A tryptophan, one helical turn from a second tryptophan, marked this site on the TrpR-like protein YerC/YecD from the Patescibacteria group. Small alanines and charged side chains lay around the pair.

The target sequence: MRTSTQKLNPSFKSQLIKTFAQTLLDLEKPQEAEVFLKDFFNDAELETFAKRLAVAYWLKKGRSYENIKRNIKISSATVSTIQNLMEKPGFKLAIKKMEAEEWANVWSQRIRKFVRK

The starting binder was a nanobody: QVQLQESGGGLVQPGGSLRLSCAASGDVFEIIVAGWYRQAPGHQRELVAVKIGRRDPVYTESVKGRFTISRDNARKMVYLQMNSLKPEDTAVYYCNAPIPPDYDDGDDPYEYWGQGTQVTVSS

Folding the sequences together gives this model.
Amino acid sequence: MRTSTQKLNPSFKSQLIKTFAQTLLDLEKPQEAEVFLKDFFNDAELETFAKRLAVAYWLKKGRSYENIKRNIKISSATVSTIQNLMEKPGFKLAIKKMEAEEWANVWSQRIRKFVRK
Amino acid sequence: QVQLQESGGGLVQPGGSLRLSCAASGDVFEIIVAGWYRQAPGHQRELVAVKIGRRDPVYTESVKGRFTISRDNARKMVYLQMNSLKPEDTAVYYCNAPIPPDYDDGDDPYEYWGQGTQVTVSS
Repeated sequence: MRTSTQKLNPSFKSQLIKTFAQTLLDLEKPQEAEVFLKDFFNDAELETFAKRLAVAYWLKKGRSYENIKRNIKISSATVSTIQNLMEKPGFKLAIKKMEAEEWANVWSQRIRKFVRK
Repeated sequence: QVQLQESGGGLVQPGGSLRLSCAASGDVFEIIVAGWYRQAPGHQRELVAVKIGRRDPVYTESVKGRFTISRDNARKMVYLQMNSLKPEDTAVYYCNAPIPPDYDDGDDPYEYWGQGTQVTVSS
């Protein structure tokens, strides 16, 4: 992976971000996404992003700050910051996708029981 | 709320094919779970096929290899392609698309059913 010390012009930076977004979109299976995340990000980066997503979801589900802090190592200030970001379209989309996956998990268990009969 | 409308049923000879369609309308952002069920006279409604998220479809044993479920979220459609039809496939076919509750999480799931479409395979 090549590293540059020069600042990117705004147009090229935008194109790099678009290419990154397209790469994420092209990850088709959960295993591909997990391999990408584990190798492309260091542990601190991955943990930070995973916590941000989890906290946003828990806040959407109505969990209190105290409940969230008890289950995850995070400050009240960070939880408050995430709560203020939840109205942004990117956060709303991510939460909606997590809700869809939860529903899929519920139905997978229901169908597994039915098929085993 | 959400309404489901099945279509594509009819009378077909053994060995024939039919494609059932199910159109979802109303407050539907994305169809996550989609299923086809059937009920023959004197029998209980049985699962035929279900597609859950990005997971592989699940089929009842008697239709594996002959039926294919699919969905098109852009058009809010669910399909059942039925090939190599047999007289025992004769039934009313129902589409089901359980929608997660948006606000209240009661004990009853949000399950929406269509009125059904008759498939008759004449011997």

None of these nanobodies was made or assayed, so every structure and binding effect is a prediction. Numbering runs sequentially along each chain, not by an antibody scheme. All mutations were in the binder, and each trial began from the best design so far, the parent.

The first trial, p.Ile52Leu, p.Arg55Lys and p.Pro98Leu, was predicted to destabilize the complex. Binder Ile52 had rested on target Ala104, Trp107 and Ile111, Arg55 had paired with target Glu101, and Pro98 had touched both tryptophans. The mutant could not be placed reliably, leaving its contacts unknown.

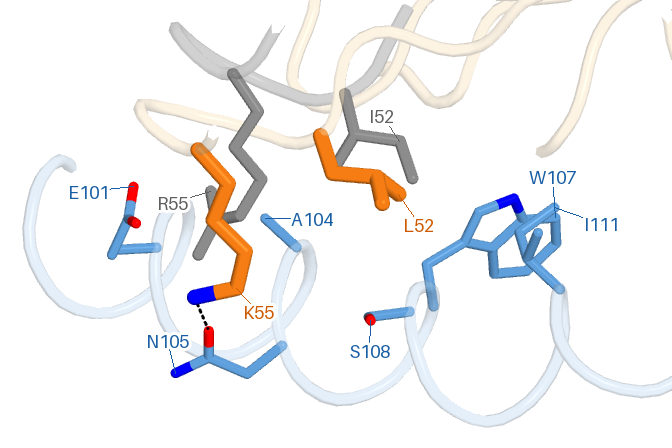
Mutations p.Arg55Lys and p.Ile52Leu, old side chains gray and new orange, with target Glu101, Ala104 and Trp107 in blue. Only one of the repeated predictions is pictured each time, with dashes for its possible hydrogen bonds; a bond that most other predictions lack is treated as absent in the text.

Trial 2, p.Phe29Pro with p.Glu111Arg, left predicted binding about the same. Binder position 29 let go of target Lys96, and position 111 lost target Trp107 and a salt bridge to target Arg110. Binder Pro109 picked up that tryptophan, perhaps compensating.

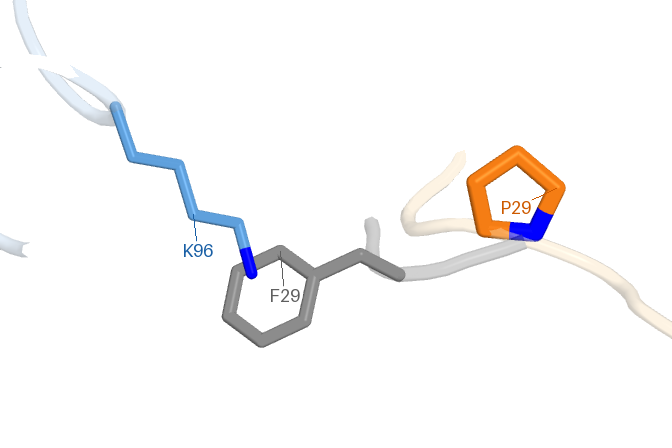
Mutation p.Phe29Pro beside target Lys96.

With p.Glu30Leu and p.Ile52Thr, trial 3 was predicted to bind far worse. Leucine could not keep the salt bridge to target Lys97, and threonine brought a hydroxyl to a largely nonpolar patch. Either might have hurt, but no trustworthy pose emerged.

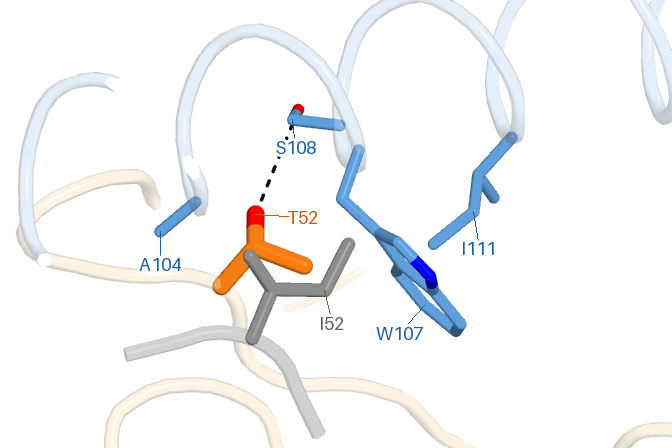
Mutation p.Ile52Thr with target Ala104, Trp107, Ser108 and Ile111.

Trial 4, p.Val33Ala alone, was favored by the calculation and became the parent. Valine had leaned on target Trp107, whereas alanine only grazed target Trp103. The nanobody shifted, bringing its Ile52 to target Ser108 and its Arg54 to target Glu101, while its Arg55 lost a salt bridge. The benefit probably came from this repositioning.

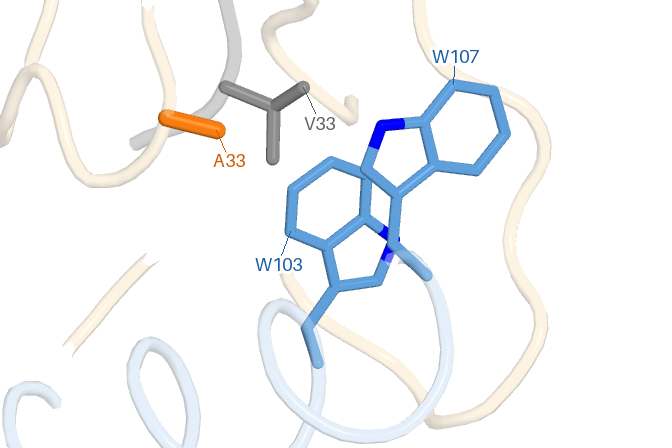
Mutation p.Val33Ala near target Trp103 and Trp107.

In trial 5, p.Pro100Leu and p.Asp108Glu strengthened the modelled interaction, and both were kept. Binder Leu100 lay against target Ala100, while Glu108 traded aspartate's salt bridge with target Arg110 for contact with target Trp103. The pose moved again, restoring the bridge from binder Arg55 to target Glu101. Neither mutation could be credited alone.

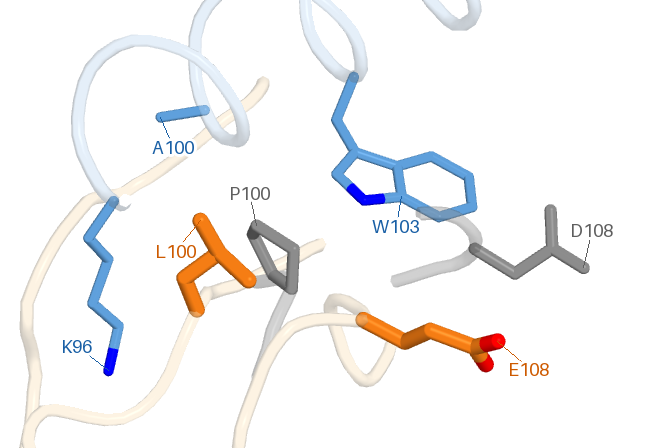
Mutations p.Pro100Leu and p.Asp108Glu by target Ala100 and Trp103, with the old binder overlaid on the new pose.

Trial 6, p.Phe29Trp and p.Pro101Leu, made little computed difference. Tryptophan stayed on target Lys96 and Lys97 but lost target Leu93. Binder position 101 still hydrogen-bonded to target Lys96 through the backbone, which needs no particular side chain.

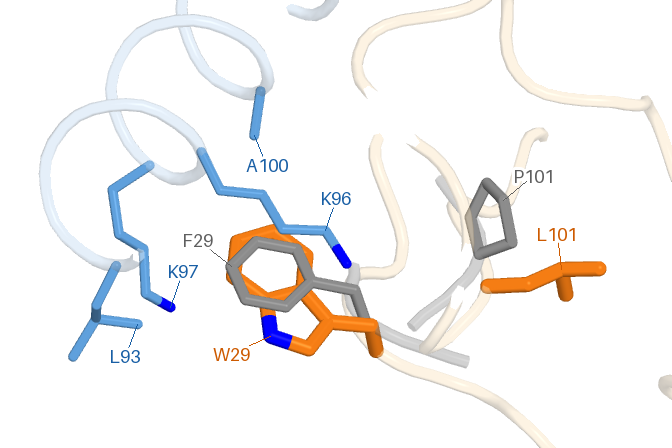
Mutations p.Phe29Trp and p.Pro101Leu with target Leu93, Lys96 and Lys97.

Together, p.Val50Ile, p.Ile52Thr and p.Pro109Val were computed to be unfavorable in trial 7. Each position kept its partners, although binder Glu108 slipped off target Trp103. The contacts offered no clear explanation.

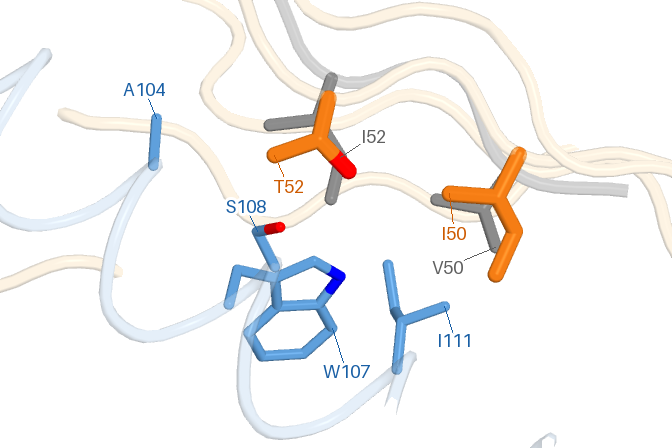
Mutations p.Ile52Thr and p.Val50Ile near target Trp107 and Ile111.

Trial 8 combined p.Ile32Tyr, p.Arg54Tyr, p.Arg55Lys and p.Asp107Glu, and the modelled interaction got weaker. In an altered pose, binder Tyr32 hydrogen-bonded to target Glu101 but abandoned both tryptophans. Binder Lys55 and Glu107 found no lasting partners, suggesting that preserving charge was not enough.

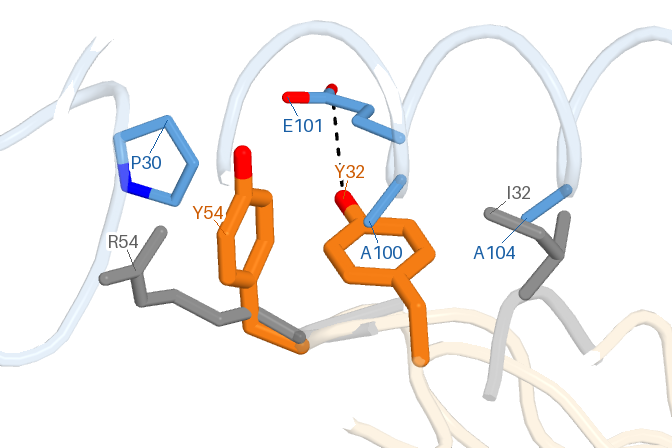
Mutations p.Ile32Tyr and p.Arg54Tyr by target Pro30 and Glu101, with the old binder overlaid on the new pose.

Trial 9, p.Glu30Asp, p.Leu100Phe and p.Glu108Asp, was strongly disfavored by the calculation. The shorter acids kept their main partners, and phenylalanine spread over target Lys96, Glu99 and Ala100. However, binder Pro101 and Tyr103 lost their backbone hydrogen bonds to that lysine, a possible source of the penalty.

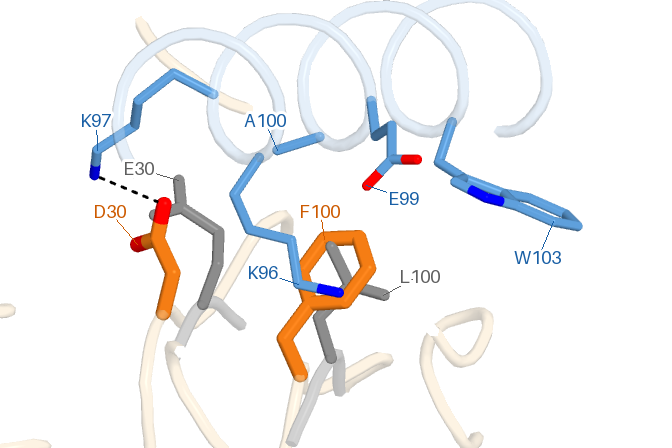
Mutations p.Leu100Phe and p.Glu30Asp with target Lys96, Lys97 and Ala100.

On its own, p.Ile52Tyr was predicted to destabilize the complex in trial 10. The position lost target Ala104, and as the nanobody moved, its Val50 and Val58 came off target Ile111. Isoleucine's compact, branched hydrocarbon apparently fitted this stretch of helix better.

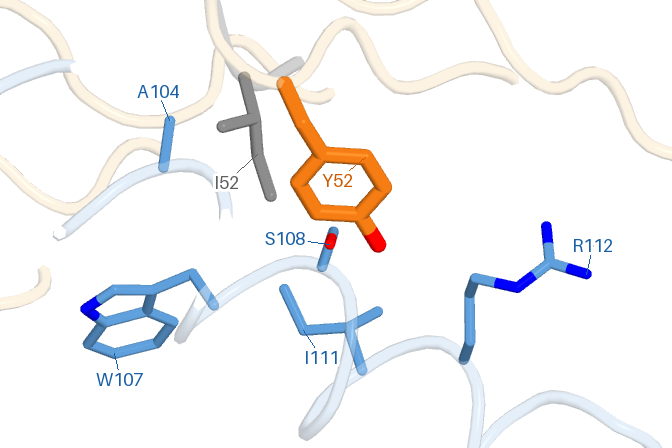
Mutation p.Ile52Tyr among target Ala104, Trp107, Ser108 and Ile111.

Trial 11 introduced p.Phe29Trp, p.Gly53Arg, p.Pro98Arg and p.Tyr103Gly, which were predicted to stabilize the complex and were carried forward. Where glycine had offered no side chain, binder Arg53 lay across target Ala100, Glu101 and Ala104 and formed a salt bridge with the glutamate, despite the positive target Lys97 nearby. Binder Trp29 stayed on the lysines and Arg98 on target Trp107, while Gly103 only brushed target Lys96. The new bridge plausibly helped, but it was not isolated.

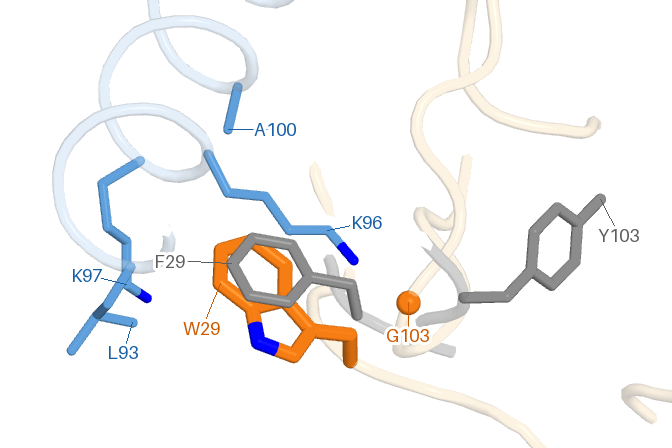
Mutations p.Phe29Trp and p.Tyr103Gly near target Lys96 and Lys97.

In trial 12, p.Ile32Val was computed to be roughly neutral and was not kept. The smaller side chain exchanged target Ala100, Ala104 and Trp107 for target Trp103, and gains and losses in the binder's CDR3 loop seemed to cancel.

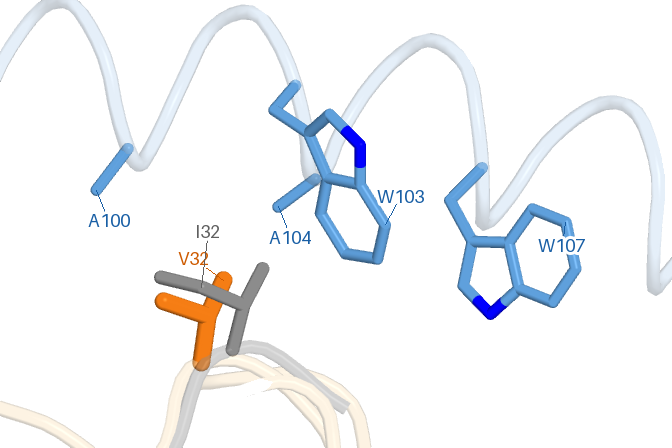
Mutation p.Ile32Val with target Ala100, Trp103, Ala104 and Trp107.

Trial 13, p.Ile32Val, p.Ala33Val and p.Val58Ile, was predicted to bind better and became the parent. Binder Val32 met target Trp103 and Ala104, and the restored Val33 pressed on target Trp107, which alanine had hardly reached. Binder Ile58 made only glancing contact, while Glu108 gained a salt bridge to target Arg110. Since p.Ile32Val alone had been neutral, the gain presumably needed at least one of its companions.

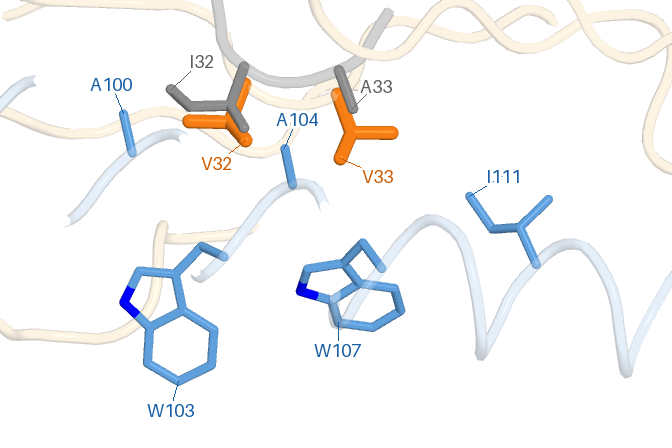
Mutations p.Ile32Val and p.Ala33Val beside target Trp103, Ala104 and Trp107.

With p.Glu30Arg, p.Arg98Met and p.Pro109Val in trial 14, the modelled interaction became much weaker. Binder Met98 and Val109 still touched the target's tryptophans, but reversing the charge at position 30 erased the salt bridge to target Lys97. That was a likely cause, though binder Glu108 also left target Trp103.

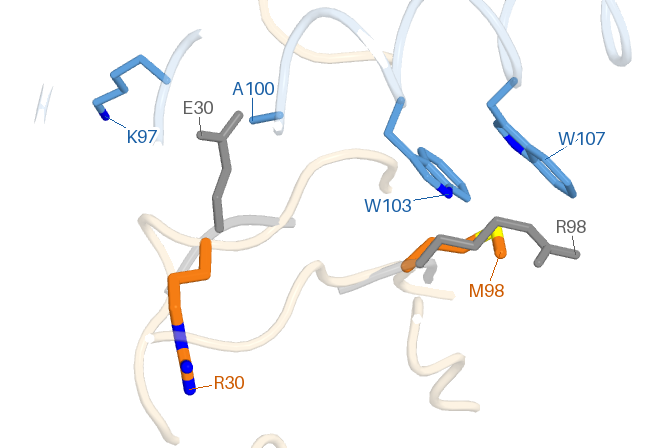
Mutations p.Glu30Arg and p.Arg98Met with target Lys97 and Trp107.

Trial 15, p.Arg53Gly, p.Arg55Tyr, p.Asp104Trp and p.Pro109Val, was computed to be highly unfavorable. Binder Tyr55 kept a hydrogen bond to target Asn105, and Trp104 found new packing around target Glu99. Yet target Glu101 lost its arginine salt bridges, which the added aromatic surface apparently could not replace.

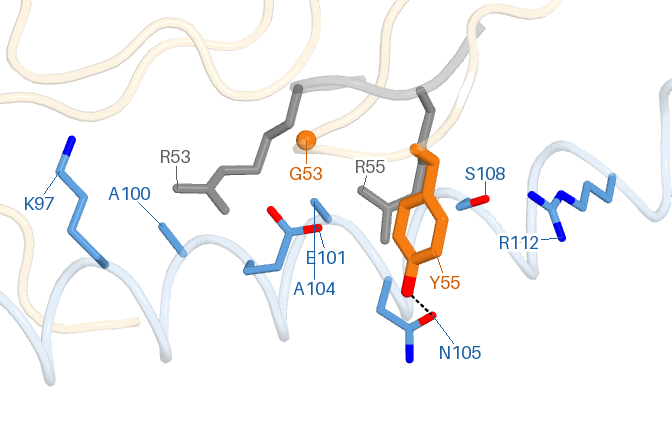
Mutations p.Arg55Tyr and p.Arg53Gly near target Glu101, Ala104 and Asn105.

In trial 16, p.Val50Lys, p.Asp102Glu, p.Gly103Asn and p.Glu108Trp were predicted to destabilize the complex greatly. Binder Trp108 covered target Trp103, Val106 and Arg110 but gave up the salt bridge. Binder Lys50 put a charge beside the hydrophobic target Ile111, and position 103 lost its backbone bond to target Lys96. Any of these could have contributed.

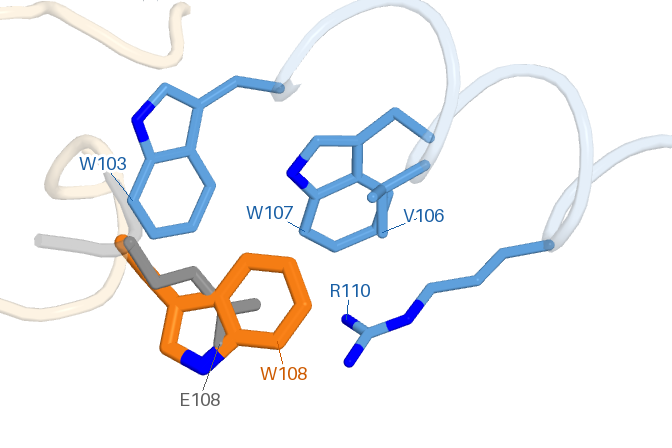
Mutation p.Glu108Trp with target Trp103, Val106 and Arg110.

Trial 17, p.Trp29Asp and p.Arg53Gln, was disfavored by the calculation. Aspartate gained a salt bridge to target Lys96, but neutral glutamine lost the one to target Glu101 and touched only target Ala104. The new ion pair seemingly did not repay the losses.

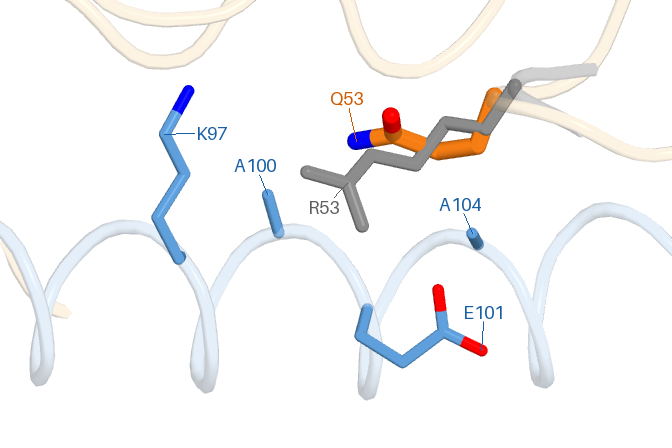
Mutation p.Arg53Gln beside target Ala100, Glu101 and Ala104.

Carrying p.Trp29Gly, p.Arg55Leu and p.Gly103Lys, trial 18 was predicted to bind worse. Binder positions 29 and 103 disengaged from target Lys96, and leucine could not reproduce arginine's polar bonds to target Glu101 and Asn105. The cost may have been shared among them.

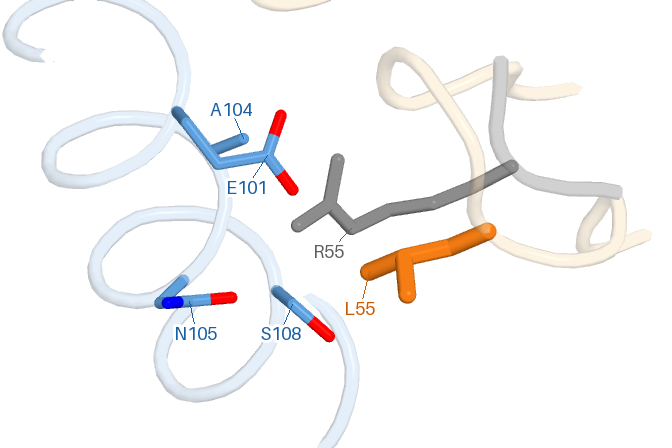
Mutation p.Arg55Leu with target Glu101, Ala104, Asn105 and Ser108.

The best design overall came from trial 13 and was predicted to bind far better than the start. It carried p.Phe29Trp, p.Ile32Val, p.Gly53Arg, p.Val58Ile, p.Pro98Arg, p.Pro100Leu, p.Tyr103Gly and p.Asp108Glu, and its interface was modelled with confidence.

Its sequence: QVQLQESGGGLVQPGGSLRLSCAASGDVWEIVVAGWYRQAPGHQRELVAVKIRRRDPIYTESVKGRFTISRDNARKMVYLQMNSLKPEDTAVYYCNARILPDGDDGDEPYEYWGQGTQVTVSS

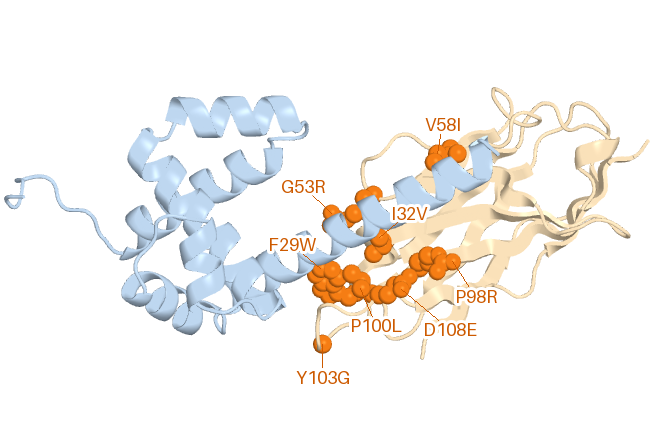
The final complex, target pale blue and binder pale orange, with side chains that differ from the start as orange spheres.

Against this target, the predictions favored compact hydrophobic side chains along the helix: binder Val32, Val33, Val50, Ile52 and Leu100 over target Ala100, Trp103, Ala104, Trp107 and Ile111. Binder Arg98 and Pro109 added cover for the tryptophans, and Leu47 met target Phe114 and Val115. Around that core, they favored complementary charges, with binder Glu30 facing target Lys97, binder Arg53 and Arg55 facing target Glu101, and binder Glu108 facing target Arg110. Target Lys96 was held by binder Trp29 and by backbone hydrogen bonds from CDR3.

The calculations argued against a bulky ring at binder position 52. Less directly, since those mutations came in groups, they also argued against replacing the salt-bridging residues, putting a charge at position 50, or loosening the CDR3 backbone's hold on the target.